Biochemist: The target is a polymerase nucleotidyl transferase domain-containing protein from Cyanophyceae: MTSTSPRTEQVLSTLRLHRGDWQKRFHVVDIGIFGSVARGDARPDSDVDVWVRLEPLTPYALVHLKQELETLLSTAVDLVRLRERMNPSLKQRILDEGLRP

The starting antibody Fv is: VH: QVQLVQSGAEVKKPGASVKVSCKASGYTFTKHTIEWVRQAPRQGLEWMGEIDGGDGNTRLNQKFKDRVTMTRDTSTSTVYMELSSLRSEDTAVYYCARYGNIVGIDYWGQGTLVTVSS VL: DIVMTQTPLSLSVTPGQPASISCRSSQSLVTSGGNDELYWYLHKPGQPPQLLIYEVSSRFSGVPDRFSGSGSGTDFTLKISRVEAEDVGVYYCMQDLQLPLTFGGGTKVEIK

Structure prediction before any mutation:
Amino acid sequence: MTSTSPRTEQVLSTLRLHRGDWQKRFHVVDIGIFGSVARGDARPDSDVDVWVRLEPLTPYALVHLKQELETLLSTAVDLVRLRERMNPSLKQRILDEGLRP
Amino acid sequence: QVQLVQSGAEVKKPGASVKVSCKASGYTFTKHTIEWVRQAPRQGLEWMGEIDGGDGNTRLNQKFKDRVTMTRDTSTSTVYMELSSLRSEDTAVYYCARYGNIVGIDYWGQGTLVTVSS
Amino acid sequence: DIVMTQTPLSLSVTPGQPASISCRSSQSLVTSGGNDELYWYLHKPGQPPQLLIYEVSSRFSGVPDRFSGSGSGTDFTLKISRVEAEDVGVYYCMQDLQLPLTFGGGTKVEIK
């Protein structure tokens, strides 16, 4: 077990607490973080990179999820949808450094 | 706001090359792929290929593979598409377009008219 | 390559009347996750193309609710419930299931 920064664990805890609600409301089947917060080297005011899978994708789900995440985390959220067709280097970063709550 | 601003119109002779630039702003350039799509007069839209802003890797339509080069410069958030050995049928408007992190192509550049006159 | 076939080639519509555009793909556009990778774009005169509808039925940001999409598998439809002057242009469907990305031939919508 490697140590996790306080900010990383705070973010993961928030995702863990709301994951069940988002599954029901937005069809979230998987969610996590990547980027500097996942690596533990984020500044306190850094954006949070969040990846999500939705099955099915419904109208406005991603807009509403992003808004809730930004409210809950009190910071900007860069929301990325994990899917088969996407930017390849971004997909690889999520696979390499992604953390689930 | 996402913007893609392309270089201006070009007139070329058959056999020449053209290099079109596409400067991106309003988003994190290295997290997105840029698509290149062209439209010949009275024709539909034709995908030419794409370049990953993050690592510079490309995936090209087989039709153009031997004639197209795509590059990017992360310091200026700019991609370039170069088409060589131009023919009259390459006369078209060339678009760059951003591939989104949530959906596919979401924002397009204004287009660059390339005219190849014999 | 996936062939995308649009009908009709053009529509001339009385303002306030509905319009319907059909798009058919040569193979199913369904991913393993159950989503159909079908998109609709509008190319207005003098403007770059703009995204209207993603993944069959989801309206992109700022797109009025008079635009709706439907369909599945290989058959898809874009509907405009009441055509307005600003809706004039050429409509394209596109598939994003696999490379190369391919577009329908376009449907020109005009006001008569």

Where do they meet?

Structural biologist: Mainly along a target strand carrying Asp78 to Arg81, the following loop with Arg83, Arg85 and Asn87, and the helix beyond. Heavy Glu35, heavy Glu50 and light Asp96 form salt bridges with target Arg85, while target Leu57 and Leu62 offer hydrophobic surface. Antibody residues are always labelled heavy or light, and numbering is sequential along each chain. The structures are predictions, and each effect comes from comparing their computed interface scores, with nothing measured.

Biochemist: What does heavy Val103→Ile do in the first round?

Structural biologist: The modelled interface improves, and this becomes the parent sequence. Both residues hydrogen-bond to target Arg83 through the CDR-H3 backbone, so the contacts don't explain why the extra carbon helps.

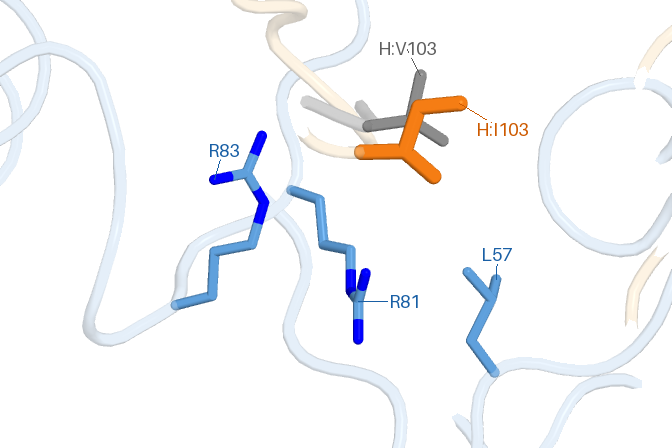
Heavy Val103→Ile, with the old side chain gray, the new one orange, and target Leu57, Arg81 and Arg83 blue. Here and below, any dashes link polar atoms that lie close in one sampled model; some don't hold up in repeat predictions, and the text doesn't count them.

Biochemist: And light Leu99→Glu, in CDR-L3?

Structural biologist: Predicted affinity is lower, so leucine stays. Its packing against target Arg85 gives way to a salt bridge, but heavy Glu35 loses its own bridge to that arginine, and two hydrogen bonds to target Arg83 disappear. Another carboxylate may simply compete with those already there.

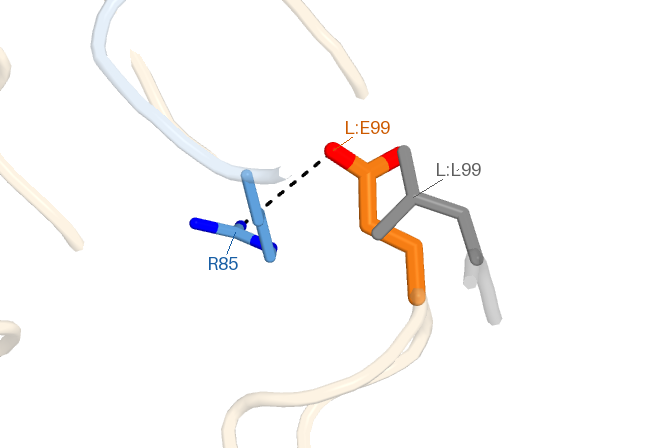
Light Leu99→Glu beside target Arg85.

Biochemist: What about light Asp96→Glu?

Structural biologist: The modelled interaction gets much weaker. Aspartate forms a salt bridge with target Arg85, whereas glutamate only grazes Arg83 and Arg85, and light Leu99 loses its packing too. The charge is unchanged, so the longer side chain probably misplaces it.

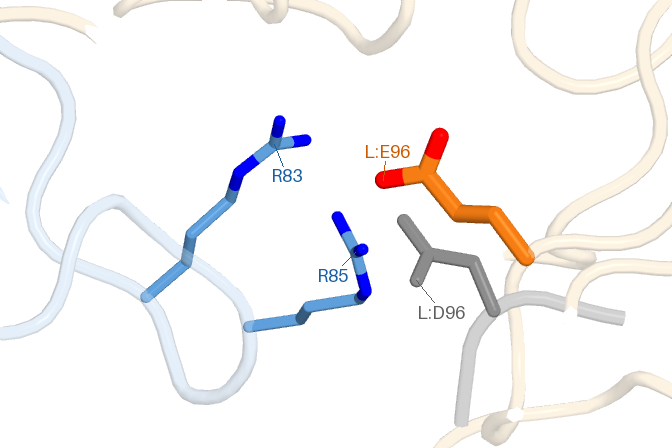
Light Asp96→Glu with target Arg83 and Arg85.

Biochemist: How does heavy Asn101→Trp fare?

Structural biologist: It is far inferior by the score. This CDR-H3 position keeps its main-chain hydrogen bond with target Arg81, and the indole adds packing against Asp78, Leu79, Val80 and Leu90. Those contacts don't account for the drop, though the ring may crowd the strand.

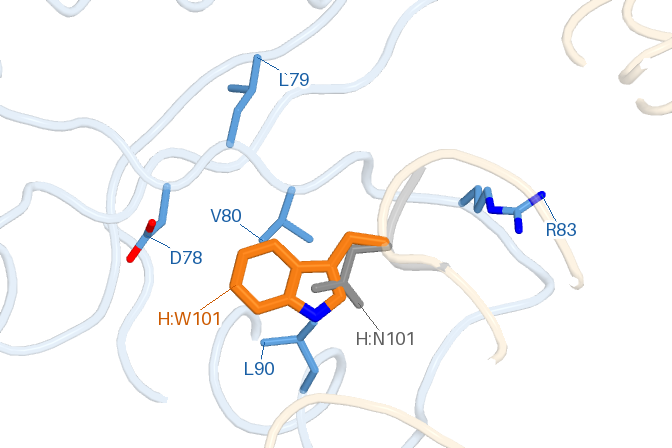
Heavy Asn101→Trp among target Asp78, Leu79, Val80 and Leu90.

Biochemist: And next door, heavy Ile102→Leu?

Structural biologist: Predicted affinity is higher, and the replacement is carried forward. Isoleucine rests against target Leu62; leucine also reaches Leu79, Val80 and Arg81, keeping the backbone hydrogen bond to Arg81 but not the one to Arg83. Branching farther from the backbone seems to suit this hydrophobic patch. Light Asn35 also gains hydrogen bonds to the target backbone.

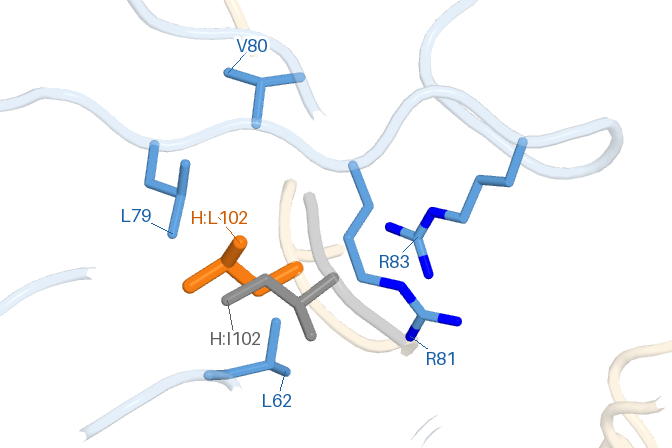
Heavy Ile102→Leu with target Leu62, Leu79, Val80 and Arg81.

Biochemist: What happens with heavy Asp55→Asn and light Glu55→Trp together?

Structural biologist: The modelled interface deteriorates sharply. Heavy Asn55 keeps little of the aspartate's contact with target Ser89. Light Trp55 lies against target Leu57, Leu62 and Arg81 but gives up the Arg81 salt bridge, which light Glu37 takes over, and light Tyr54 loses its packing on target Leu57. Either replacement could be responsible.

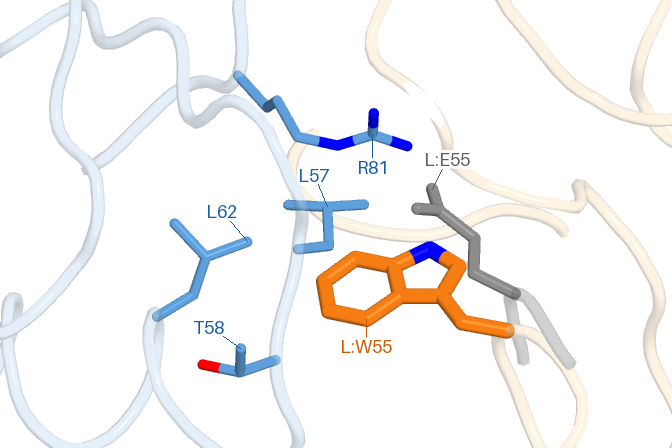
Light Glu55→Trp near target Leu57, Thr58, Leu62 and Arg81.

Biochemist: Back in CDR-H3, what of heavy Tyr99→Asp?

Structural biologist: It is predicted to be neutral, so the parent sequence stands. Tyrosine lies against target Arg85 and hydrogen-bonds to its backbone. Aspartate instead forms salt bridges with Arg83 and Arg85, and the antibody shifts on the target. The new charge pairs may only repay the lost packing and the cost of shedding water.

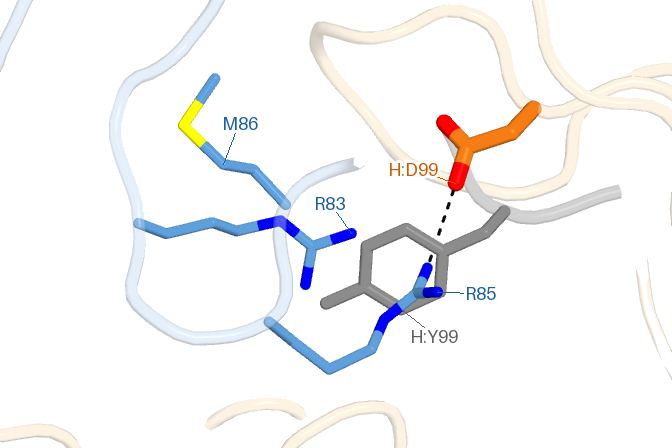
Heavy Tyr99→Asp with target Arg83, Arg85 and Met86.

Biochemist: And heavy Ile103→Asp?

Structural biologist: That is predicted to be deleterious. The backbone hydrogen bond to target Arg83 persists, but the carboxylate gains no salt bridge, and light Leu99 comes away from target Arg85. An unpaired charge is plausibly costly here.

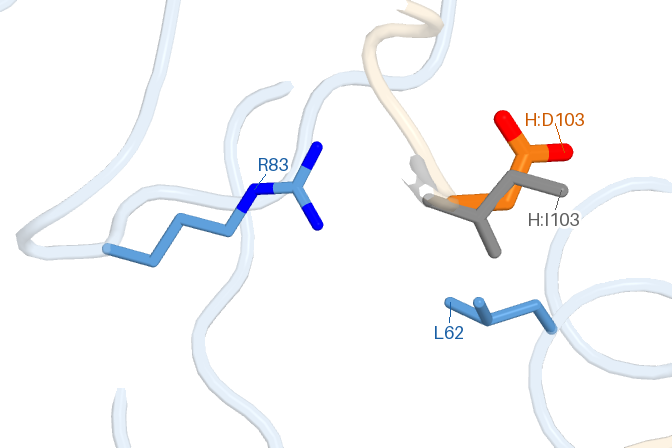
Heavy Ile103→Asp near target Leu62 and Arg83.

Biochemist: How about heavy Lys31→His with light Glu55→Trp?

Structural biologist: Predicted affinity is much lower. In CDR-H1, histidine touches target Leu90 and hydrogen-bonds to Arg93, but forfeits lysine's salt bridges with Asp49 and Asp78. Light Trp55 again trades its bridge to target Arg81 for packing. Appearing in two poor pairs makes it suspect, though neither round isolates it.

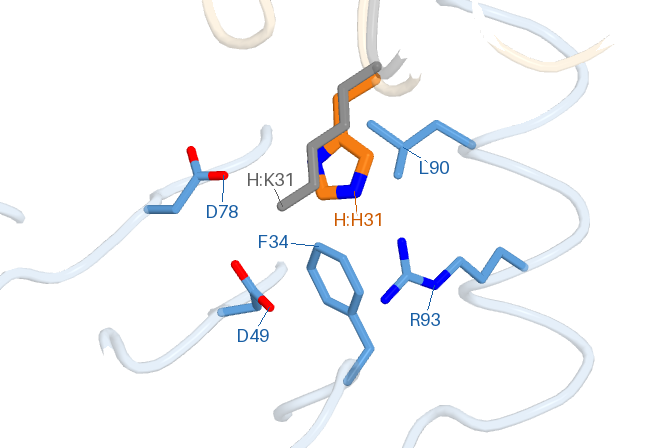
Heavy Lys31→His among target Asp49, Asp78, Leu90 and Arg93.

Biochemist: What do heavy Gly54→Asp and light Gly33→Tyr do?

Structural biologist: The pair is markedly inferior by the score. The glycines hardly contact the target, whereas the aspartate pairs with target Arg93 and the tyrosine leans on target Arg53. However, light Asn35 loses its hydrogen bonds to the backbone of target Leu54 and Leu57. One or both glycines may permit a loop shape that larger residues disturb.

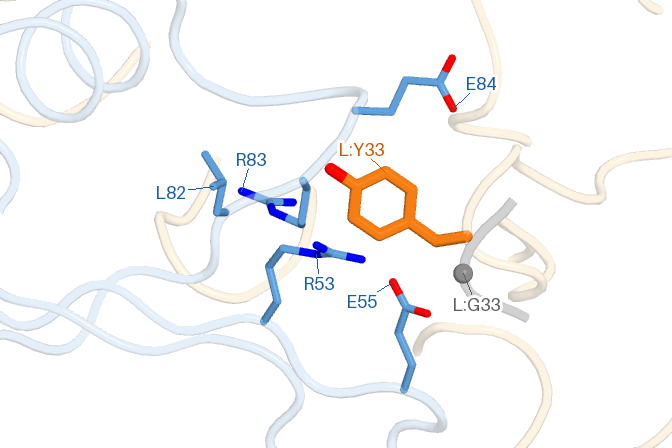
Light Gly33→Tyr with target Arg53, Glu55 and Glu84.

Biochemist: And heavy Ile103→Phe?

Structural biologist: The modelled interaction gets weaker. The ring reaches target Val63, but both this position and heavy Gly100 lose their backbone hydrogen bonds to target Arg83, which finds other partners. Taken with valine and aspartate, this suggests a preference for a medium-sized aliphatic side chain.

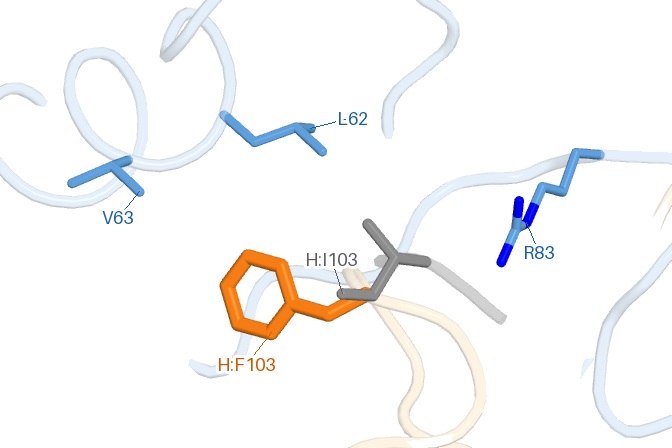
Heavy Ile103→Phe beside target Leu62, Val63 and Arg83.

Biochemist: What comes of heavy Tyr99→Leu with light Ser57→Leu?

Structural biologist: The modelled interface improves, and both enter the parent sequence. Heavy Leu99 lacks tyrosine's hydrogen bond but sits against target Met86 as well as Arg85. Light position 57 only brushes target Pro59, before and after. Elsewhere, light Glu55 gains a salt bridge with target Arg83. The contacts point toward the heavy replacement, but cannot separate the two.

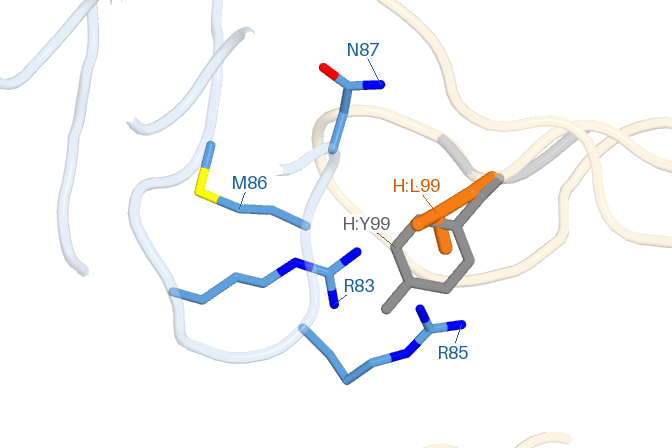
Heavy Tyr99→Leu with target Arg83, Arg85, Met86 and Asn87.

Biochemist: And the framework replacement light Tyr54→Arg?

Structural biologist: It is predicted to be deleterious. Tyrosine covers target Leu57, while arginine finds no lasting contact, and light Glu55 also slips off that leucine. A flexible, charged side chain seems a poor match for this hydrophobic spot.

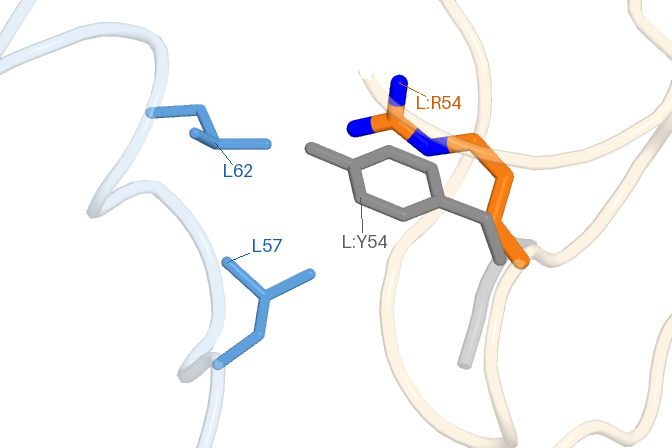
Light Tyr54→Arg near target Leu57 and Leu62.

Biochemist: What about light Tyr54→Trp with light Asp96→Trp?

Structural biologist: The modelled interaction gets far weaker. Light Trp54 still covers target Leu57. Light Trp96 lies against target Arg83 and Arg85, but Arg85 loses its salt bridges to this position, heavy Glu35 and heavy Glu50. Disruption of that acidic cluster is the likelier cause, although the replacements come together.

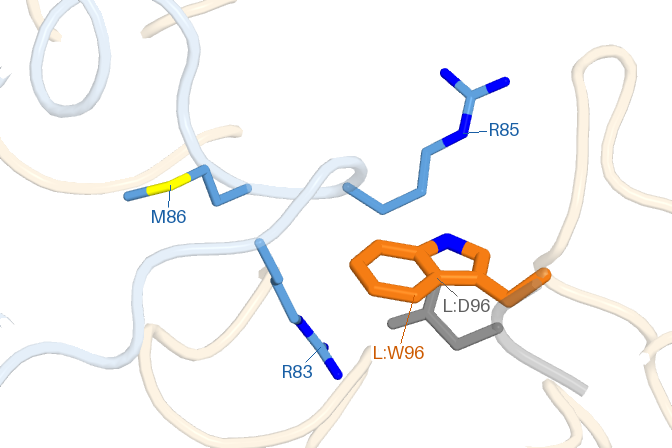
Light Asp96→Trp with target Arg83, Arg85 and Met86.

Biochemist: How do heavy Lys31→Trp and heavy Thr33→Tyr fare?

Structural biologist: Predicted affinity is far lower. Tryptophan meets target Phe34 and Leu90 at the expense of the salt bridges to Asp49 and Asp78. Tyrosine rests on target Asn87 and Pro88, without threonine's hydrogen bond to Asn87. Aromatic packing apparently cannot make up for the combined polar losses.

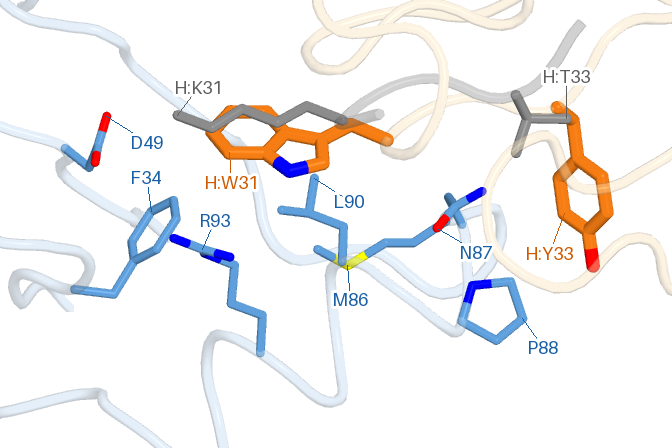
Heavy Lys31→Trp and heavy Thr33→Tyr among target Phe34, Asp49, Asn87, Pro88 and Leu90.

Biochemist: And light Leu57→Glu?

Structural biologist: The modelled interface is about as good as before, so leucine stays. Glutamate settles against target Pro59, which leucine only skims, suggesting a tolerant position at the rim.

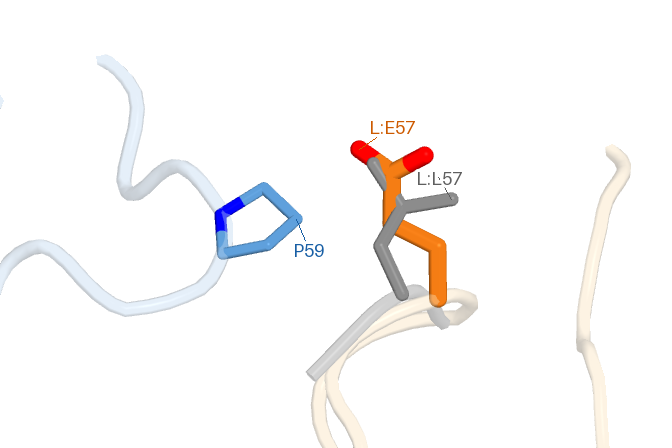
Light Leu57→Glu beside target Pro59.

Biochemist: Which sequence ranks highest overall?

Structural biologist: The one carrying heavy Tyr99→Leu, heavy Ile102→Leu, heavy Val103→Ile and light Ser57→Leu. It is far superior to the start by the score, and its interface is predicted with confidence: VH: QVQLVQSGAEVKKPGASVKVSCKASGYTFTKHTIEWVRQAPRQGLEWMGEIDGGDGNTRLNQKFKDRVTMTRDTSTSTVYMELSSLRSEDTAVYYCARLGNLIGIDYWGQGTLVTVSS VL: DIVMTQTPLSLSVTPGQPASISCRSSQSLVTSGGNDELYWYLHKPGQPPQLLIYEVLSRFSGVPDRFSGSGSGTDFTLKISRVEAEDVGVYYCMQDLQLPLTFGGGTKVEIK

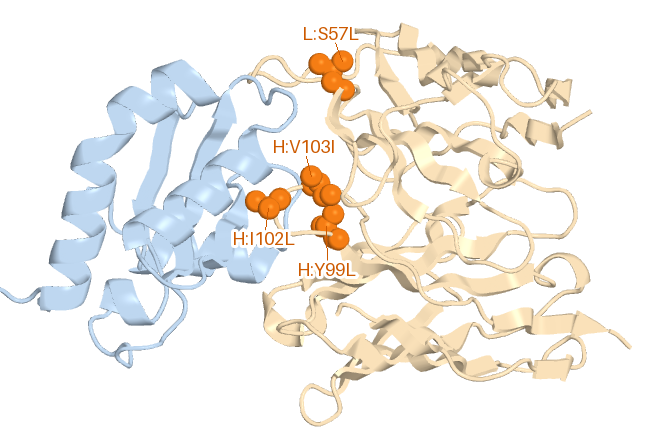
The final complex, with the target pale blue, the antibody pale orange and side chains that differ from the start as orange spheres.

Biochemist: So what does this target want from a binder?

Structural biologist: The predictions favor an acidic cluster around target Arg85, made of heavy Glu35, heavy Glu50 and the short light Asp96. They favor a CDR-H3 whose backbone hydrogen-bonds to target Arg81 and Arg83, with compact heavy Asn101 and aliphatic heavy Leu99, heavy Leu102 and heavy Ile103. Around that core, the best model keeps heavy Lys31 paired with target Asp49 and Asp78, heavy Thr33 and heavy Asp52 bonded to target Asn87, light Glu55 bridging target Arg81 and Arg83, and light Tyr54 over target Leu57.

They disfavor lengthening light Asp96, adding acids at light 99 or heavy 103, placing arginine at light 54, and putting large rings at heavy 101 or heavy 103. Paired replacements also caution against trading salt bridges for tryptophan, or replacing the glycines at heavy 54 and light 33 together. In these models, a new contact often fails to pay for the established one it displaces.